User: The target is a VapC family toxin of a type II toxin-antitoxin system from Micrococcales: MIVLDTNVVSEPLSRVPDQNVLRWIAEHATDLAITSITVAELRFGVQRMTEGRRRDHLAAAVHDLIVGAAERILPFDAEAADTAGRLRARRESVGRLVSAEDTMIAAICLAGGHALATRNTRDFDDAGVELHNPWAD

The starting nanobody, numbered sequentially like the target, is: EVQLQESGGGLVQAGGSLRLSCAASGSGFRIVVMGWYRQAPGKQREVVAVIHRDGDADYVDSVKGRFTISRDNAKNTVYLQMNSLKPEDTAVYYCNVFVFNPGIRVEWGKGTLVTVSS

A model of the two together, with the target as the first chain:
């Protein structure tokens, strides 16, 4: 499958979505997945918003995503966690630190043999993950 | 499966008006975002306007004040009221919809031609 990072799955919810990203999502729709890490990031982002109609709308959209993705929400399990520890140590030793969340997403992809769709392919080019950049096509 | 049908395109004189509509048919989905895009000859497809389910809308600068996007959630239909049309608005206009349930999906219509003559 192709795992979407949080930025990719969020793009359709932006004020003016990038047309390359929307086309890319449409072309790959049957192969898409997200991680439990992205679910946590999306819920956090919504819950920290000022109460109001926009927050309620985005909360409903995140709920729809969780329900609709179902079996395509990949867990951060023991194998992924072991992989994340190894990846973090290797990247630290060469000075290529990324966020813990990005490391966990990459580790889920490595452990499960999935590709990763991200805008920041340079952050992951040494991780051994097949990369897609929906903004670059 | 979501299917989209645009209508309302045609030939109009500069300064005139057109109203586009796009109905989404099918069952078992809830549309989060609807939009209008356009592609002029020899150019890339570009965003015109988007509207969220709560009615929050946004527009590209070149159409602000002239175009209005609206949606009818009960009919799963999006509209584009185009006023004060200019020859540079000539394009094929596409609607799209974005759905999270079932699955992460973007669906495009087949397009409707708008021609604005001077």
């Amino acid at each position: 499958m192709i795992v979407l990072d949080t930025n990719v799955v969020s793009e359709p919810l932006s004020r003016v979505p990038d047309q390359n990203v929307l086309r890319w999502i449409a072309e790959h729709a049957t192969d898409l997945a997200i991680t439990s890490i992205t679910v946590a990031e999306l819920r956090f982002g919504v819950q920290r918003m000022t109460e109001g109609r926009r927050r309620d709308h985005l909360a409903a959209a995140v709920h729809d995503l969780i329900v609709g993705a179902a079996e395509r929400i990949l867990p951060f399990d023991a194998e992924a966690a072991d992989t994340a520890g190894r990846l973090r140590a290797r990247r630290e030793s060469v000075g290529r630190l990324v966020s813990a969340e990005d490391t966990m997403i990459a580790a889920i992809c490595l452990a499960g043999g999935h590709a990763l769709a991200t805008r920041n392919t340079r952050d992951f080019d040494d991780a051994g993950v097949e990369l897609h950049n929906p903004w670059a096509d | 499966e979501v299917q989209l049908q645009e209508s309302g395109g045609g030939l109009v004189q500069a300064g005139g008006s057109l109203r586009l509509s796009c109905a989404a048919s099918g069952s078992g989905f809830r549309i989060v975002v609807m939009g209008w895009y356009r592609q002029a000859p020899g150019k890339q497809r570009e965003v015109v306007a988007v509207i969220h389910r709560d009615g929050d809308a946004d527009y590209v600068d070149s159409v602000k004040g002239r175009f209005t996007i609206s949606r009818d959630n009960a009919k799963n239909t999006v509209y584009l009221q185009m006023n004060s049309l200019k020859p540079e608005d000539t394009a094929v206009y596409y609607c799209n919809v974005f759905v999270f349930n079932p699955g992460i999906r973007v669906e495009w219509g087949k397009g409707t031609l708008v021609t604005v003559s001077s």

Reply: All structures and effects on binding here are computed predictions, not measurements.

User: Is the H52T candidate expected to keep, gain or lose binding?

Reply: Likely to lose binding. In CDR2, H52 rests against target L13 and H57 and hydrogen-bonds to the latter. Threonine yields no reliable pose, perhaps because it is too short to fill that space.

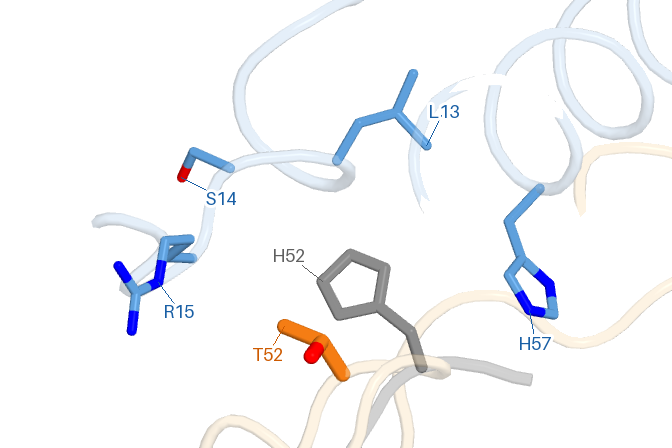
H52T near target L13 and H57, with the old side chain gray, the new one orange and target residues blue. In every panel, a dashed line is a polar contact in that particular model; the description keeps to bonds found in a majority of the models.

User: Any binding penalty from V32A?

Reply: None predicted, and no bonus either. V32 in CDR1 only grazes target L13, H57, A61 and D64, and alanine still brushes the first two, so there seems little to lose. The starting design remains the incumbent.

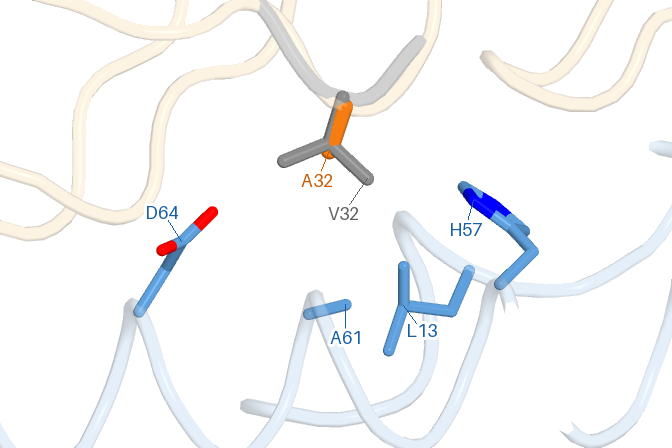
V32A beside target L13, H57, A61 and D64.

User: Briefly: D54F/D56Q/F98N/F100Y and binding?

Reply: Predicted to impair it greatly. The original residues touch target R53 and H57, form salt bridges with R15 and R54, and cover hydrophobic residues including P12, L13 and L65. No dependable pose remains, and the blame cannot be divided.

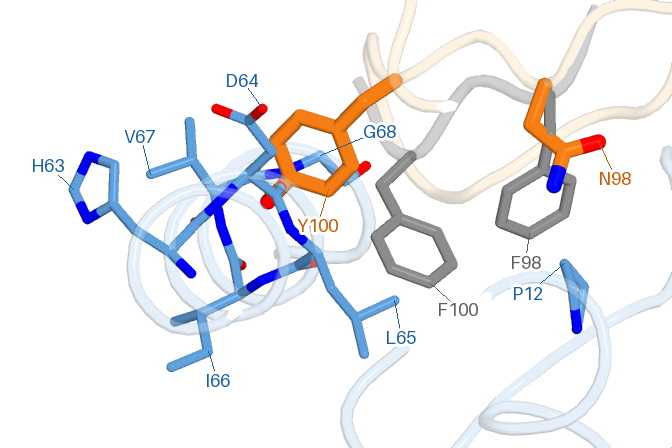
F100Y and F98N, laid onto the earlier pose, near target P12, D64 and L65.

User: Should D56E keep, gain or lose binding?

Reply: Likely to gain binding, and it becomes the incumbent. D56 in CDR2 pairs with target R15 and R54. Glutamate keeps the R15 bridge while binder D54 takes up R54, so the longer side chain may share these arginines out more comfortably.

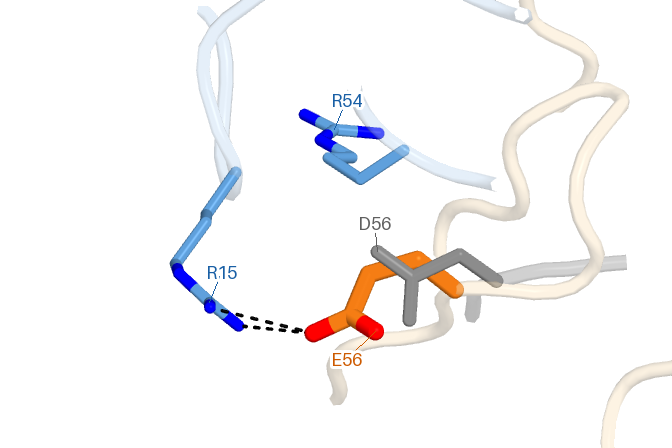
D56E beside target R15 and R54.

User: Does R30S carry a binding penalty?

Reply: Yes, a predicted penalty. R30 in CDR1 forms a salt bridge with target D64, which serine scarcely reaches. Binder R53 pairs with D64 instead, but binder D54 loses its bridge to target R54, suggesting a poor exchange.

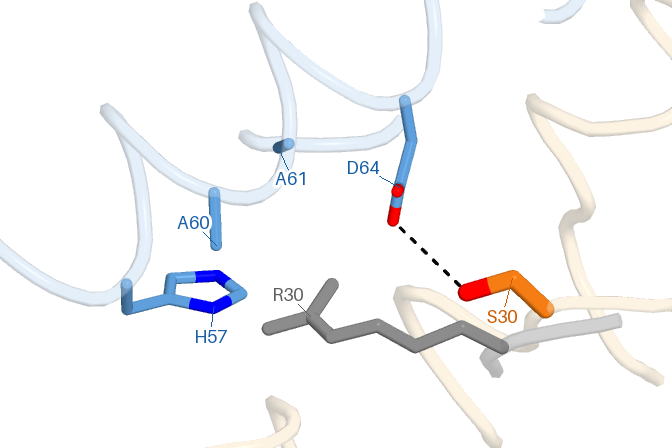
R30S near target H57, A61 and D64.

User: In short, F100Q and binding?

Reply: Expected to impair it severely. F100 in CDR3 lies against target V9, L13, A61, D64 and L65. Glutamine gives no trustworthy pose, probably because its polar amide suits this largely hydrophobic patch poorly.

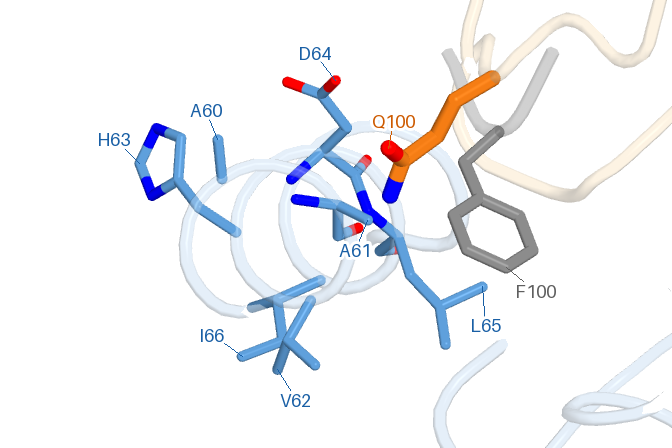
F100Q, laid onto the earlier pose, near target A61, D64 and L65.

User: Would F29I keep, gain or lose binding?

Reply: Likely to gain binding, so it joins D56E in the incumbent. Neither residue at this CDR1 position touches the target steadily. Binder I104 gains contact with target L4, but the contacts do not really explain the improvement.

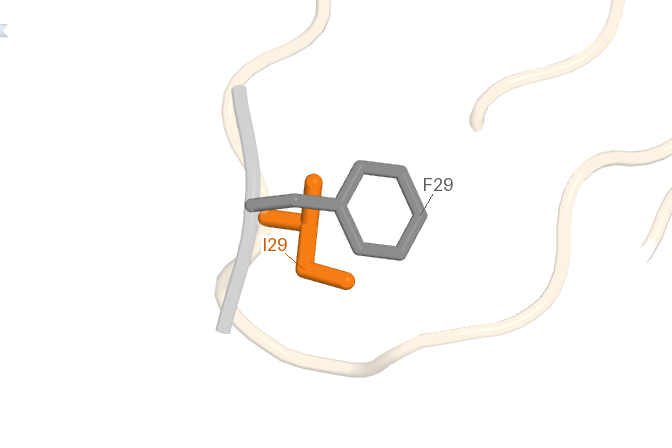
F29I, with no target residue close enough to be drawn.

User: Any penalty from R53S/D54N/N101G/I104Y?

Reply: Yes, a large predicted one. In the incumbent, D54 pairs with target R54, N101 meets target D64 and G68, and I104 nestles among target L4, L32 and L65. The candidate has no reliable pose. Lost charge or added bulk could contribute, but no replacement is isolated.

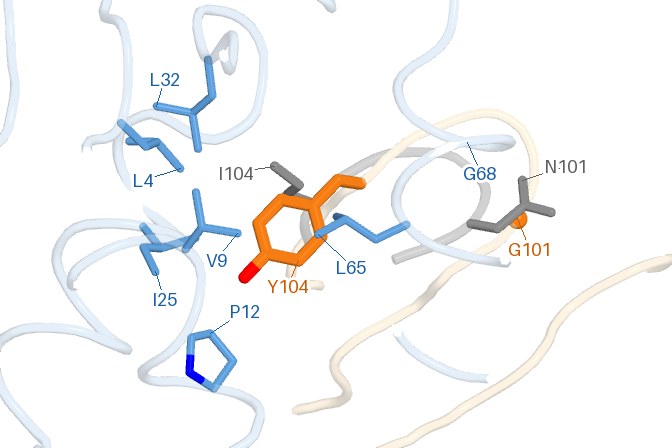
I104Y and N101G near target L4, L32, L65 and G68.

User: Briefly: F100T and binding?

Reply: Predicted to impair it. Threonine touches target L65 and G68, with hydrogen bonds to the backbone of D64 and A69, but gives up V9, L13 and A61. The new bonds apparently do not repay the lost hydrophobic cover.

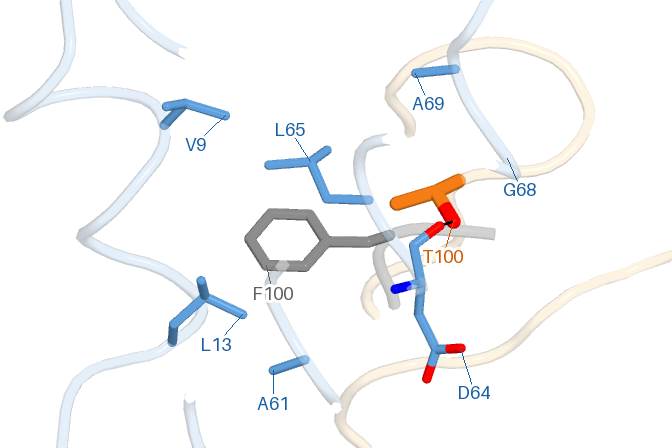
F100T among target V9, L13, D64, L65 and A69.

User: Is R30P/V33P/R53F/F98L expected to keep, gain or lose binding?

Reply: Likely to lose a great deal, with no credible pose. It removes the arginine paired with target D64 and alters residues lying on target P12 and L13. The prolines may also distort CDR1, though the individual effects are unknown.

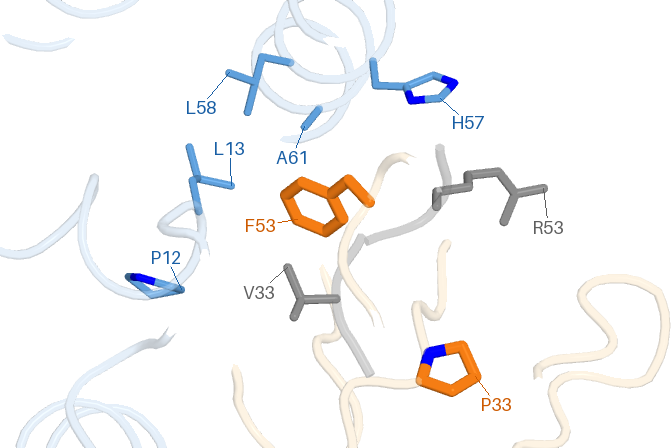
R53F and V33P near target P12, L13 and H57.

User: Any binding cost to V32I/D58H/F100T/V106L?

Reply: Yes, a cost is predicted. Binder I32 extends from target A61 to D64 and L65, and L106 adds target P12. However, H58 loses the salt bridge to target R15, and T100 again leaves V9 and L13. Those losses may outweigh the added packing.

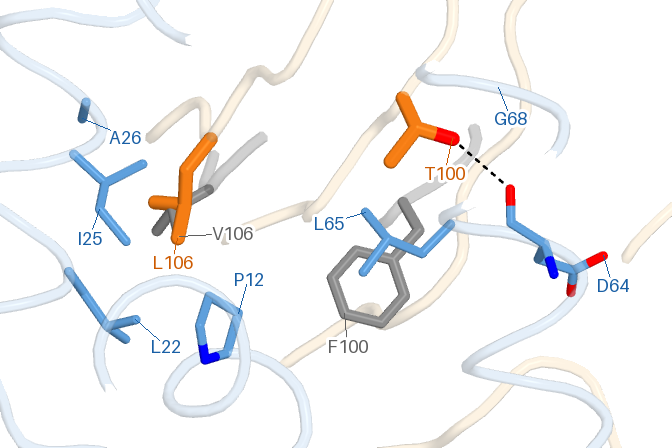
F100T and V106L near target P12, L22, I25 and L65.

User: What does R30T do to binding?

Reply: Impairs it, by prediction. Threonine touches target D64 but cannot form a salt bridge. As with serine, binder R53 steps in and binder D54 loses target R54, which again suggests that the positive charge belongs at position 30.

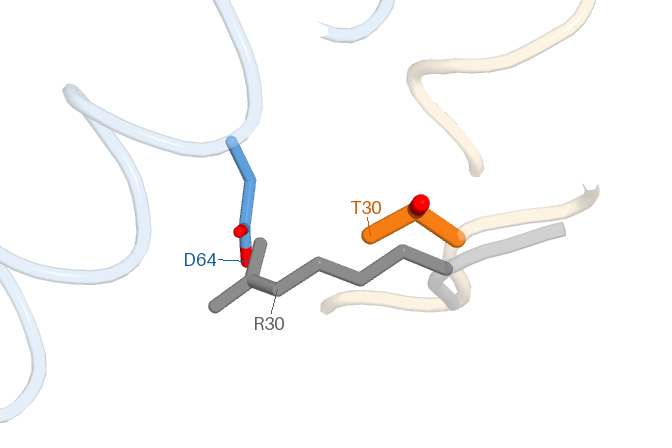
R30T beside target D64, with the old binder laid onto the new pose.

User: Should N96G keep, gain or lose binding?

Reply: Likely to lose binding. N96, at the base of CDR3, only brushes target L22, and glycine makes no stable contact. So small a change explains little, although glycine might loosen the loop.

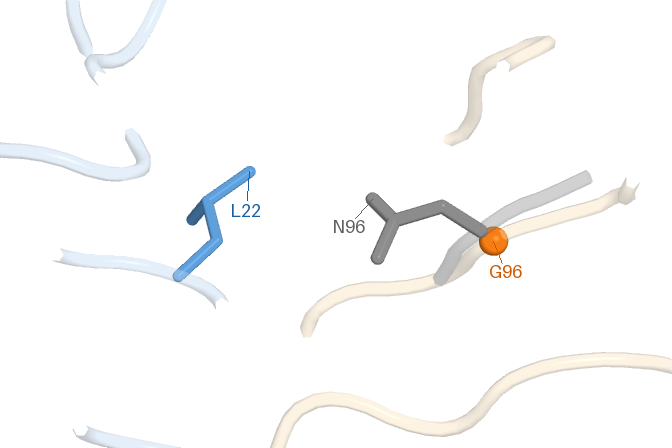
N96G near target L22.

User: Any binding penalty from V32I/D54A/F100V/P102G?

Reply: None; it's a predicted bonus, and all four enter the incumbent. V100 sits on target L65, G68 and A69, while binder I32 covers A61, D64 and L65, part of the old phenylalanine's patch. G102 makes a backbone hydrogen bond with target G68, which proline only grazes. A54 gives up the bridge to target R54, and binder D58 takes it over. The replacements may complement one another, but none earns the credit alone.

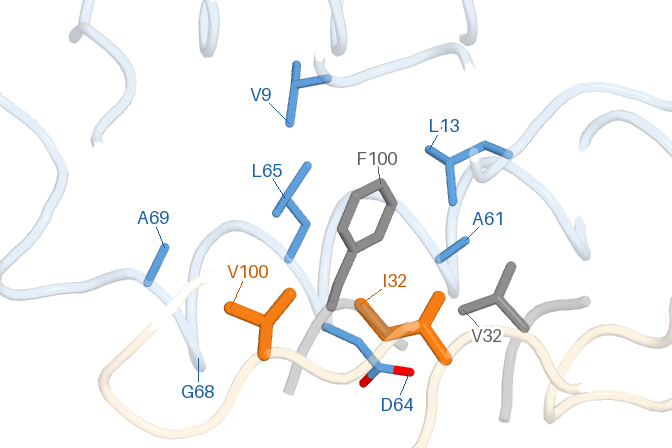
F100V and V32I near target A61, D64, L65, G68 and A69.

User: Briefly: V100W and binding?

Reply: Expected to impair it sharply. Valine fits against target L65, G68 and A69, whereas tryptophan gives no dependable pose. Its large ring system probably lacks room, so hydrophobicity alone seems insufficient.

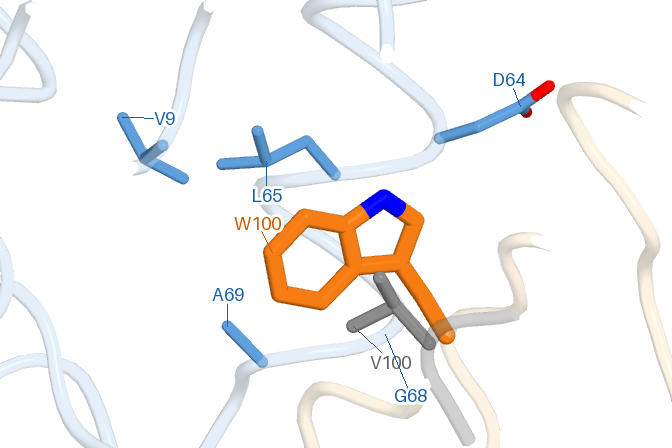
V100W, laid onto the earlier pose, near target L65, G68 and A69.

User: Would V50N keep, gain or lose binding?

Reply: Likely to keep it, and the incumbent stays. V50 in CDR2 leans on target P17, while asparagine only skims S14, R15 and P17, suggesting that this contact contributes little.

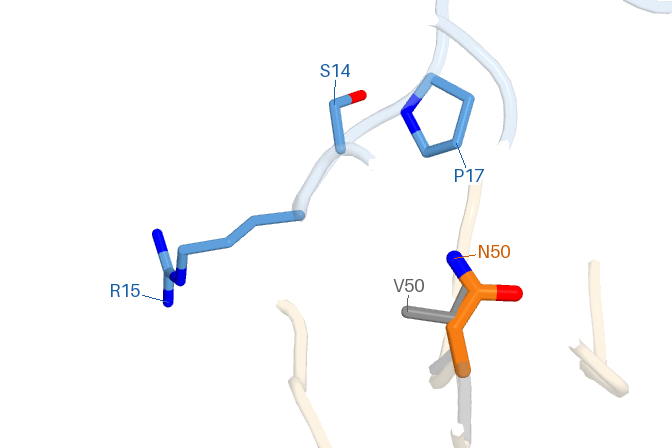
V50N beside target S14, R15 and P17.

User: Is there a binding penalty from H52L?

Reply: None; a bonus is predicted, and it is carried forward. In the incumbent, H52 touches target L13 and hydrogen-bonds to its backbone. Leucine instead settles against target H57 and L58. Given the threonine result, this site seems to need sufficient reach more than a hydrogen bond.

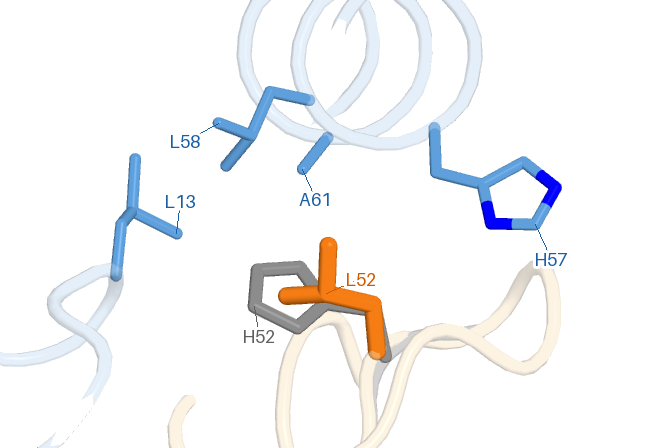
H52L among target L13, H57, L58 and A61.

User: Which design is best overall?

Reply: The one carrying F29I/V32I/H52L/D54A/D56E/F100V/P102G, which has a confidently modelled interface and is predicted to bind far better than the start: EVQLQESGGGLVQAGGSLRLSCAASGSGIRIIVMGWYRQAPGKQREVVAVILRAGEADYVDSVKGRFTISRDNAKNTVYLQMNSLKPEDTAVYYCNVFVVNGGIRVEWGKGTLVTVSS

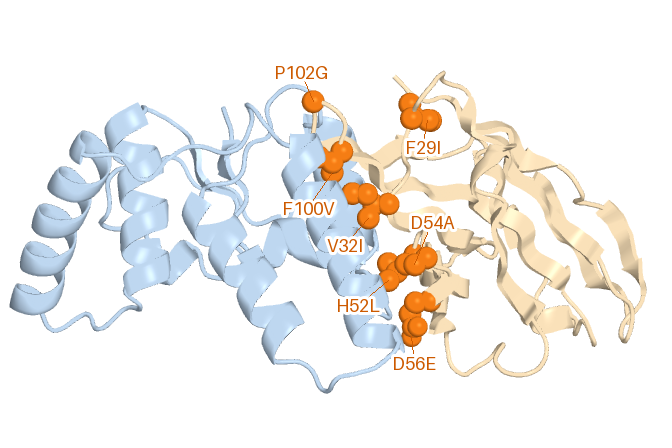
The final complex, with the target pale blue, the binder pale orange and side chains that differ from the start as orange spheres.

User: What does this target want from a binder?

Reply: The predictions favor medium-sized hydrophobic side chains along the target's helical stretch from H57 to A69, supplied by binder L52, I32 and V100, with G102 bonding to the backbone. Binder F98, I104 and V106 extend the nonpolar contact to target P12, L13, L22, I25 and L32, though none is varied alone.

They also favor complementary charges: binder R30 facing target D64, and acidic E56 and D58 facing target R15 and R54. Away from direct contact, isoleucine is preferred to phenylalanine at binder position 29.

They disfavor small polar residues at binder position 30, threonine at 52, glycine at 96, and polar or oversized side chains at 100.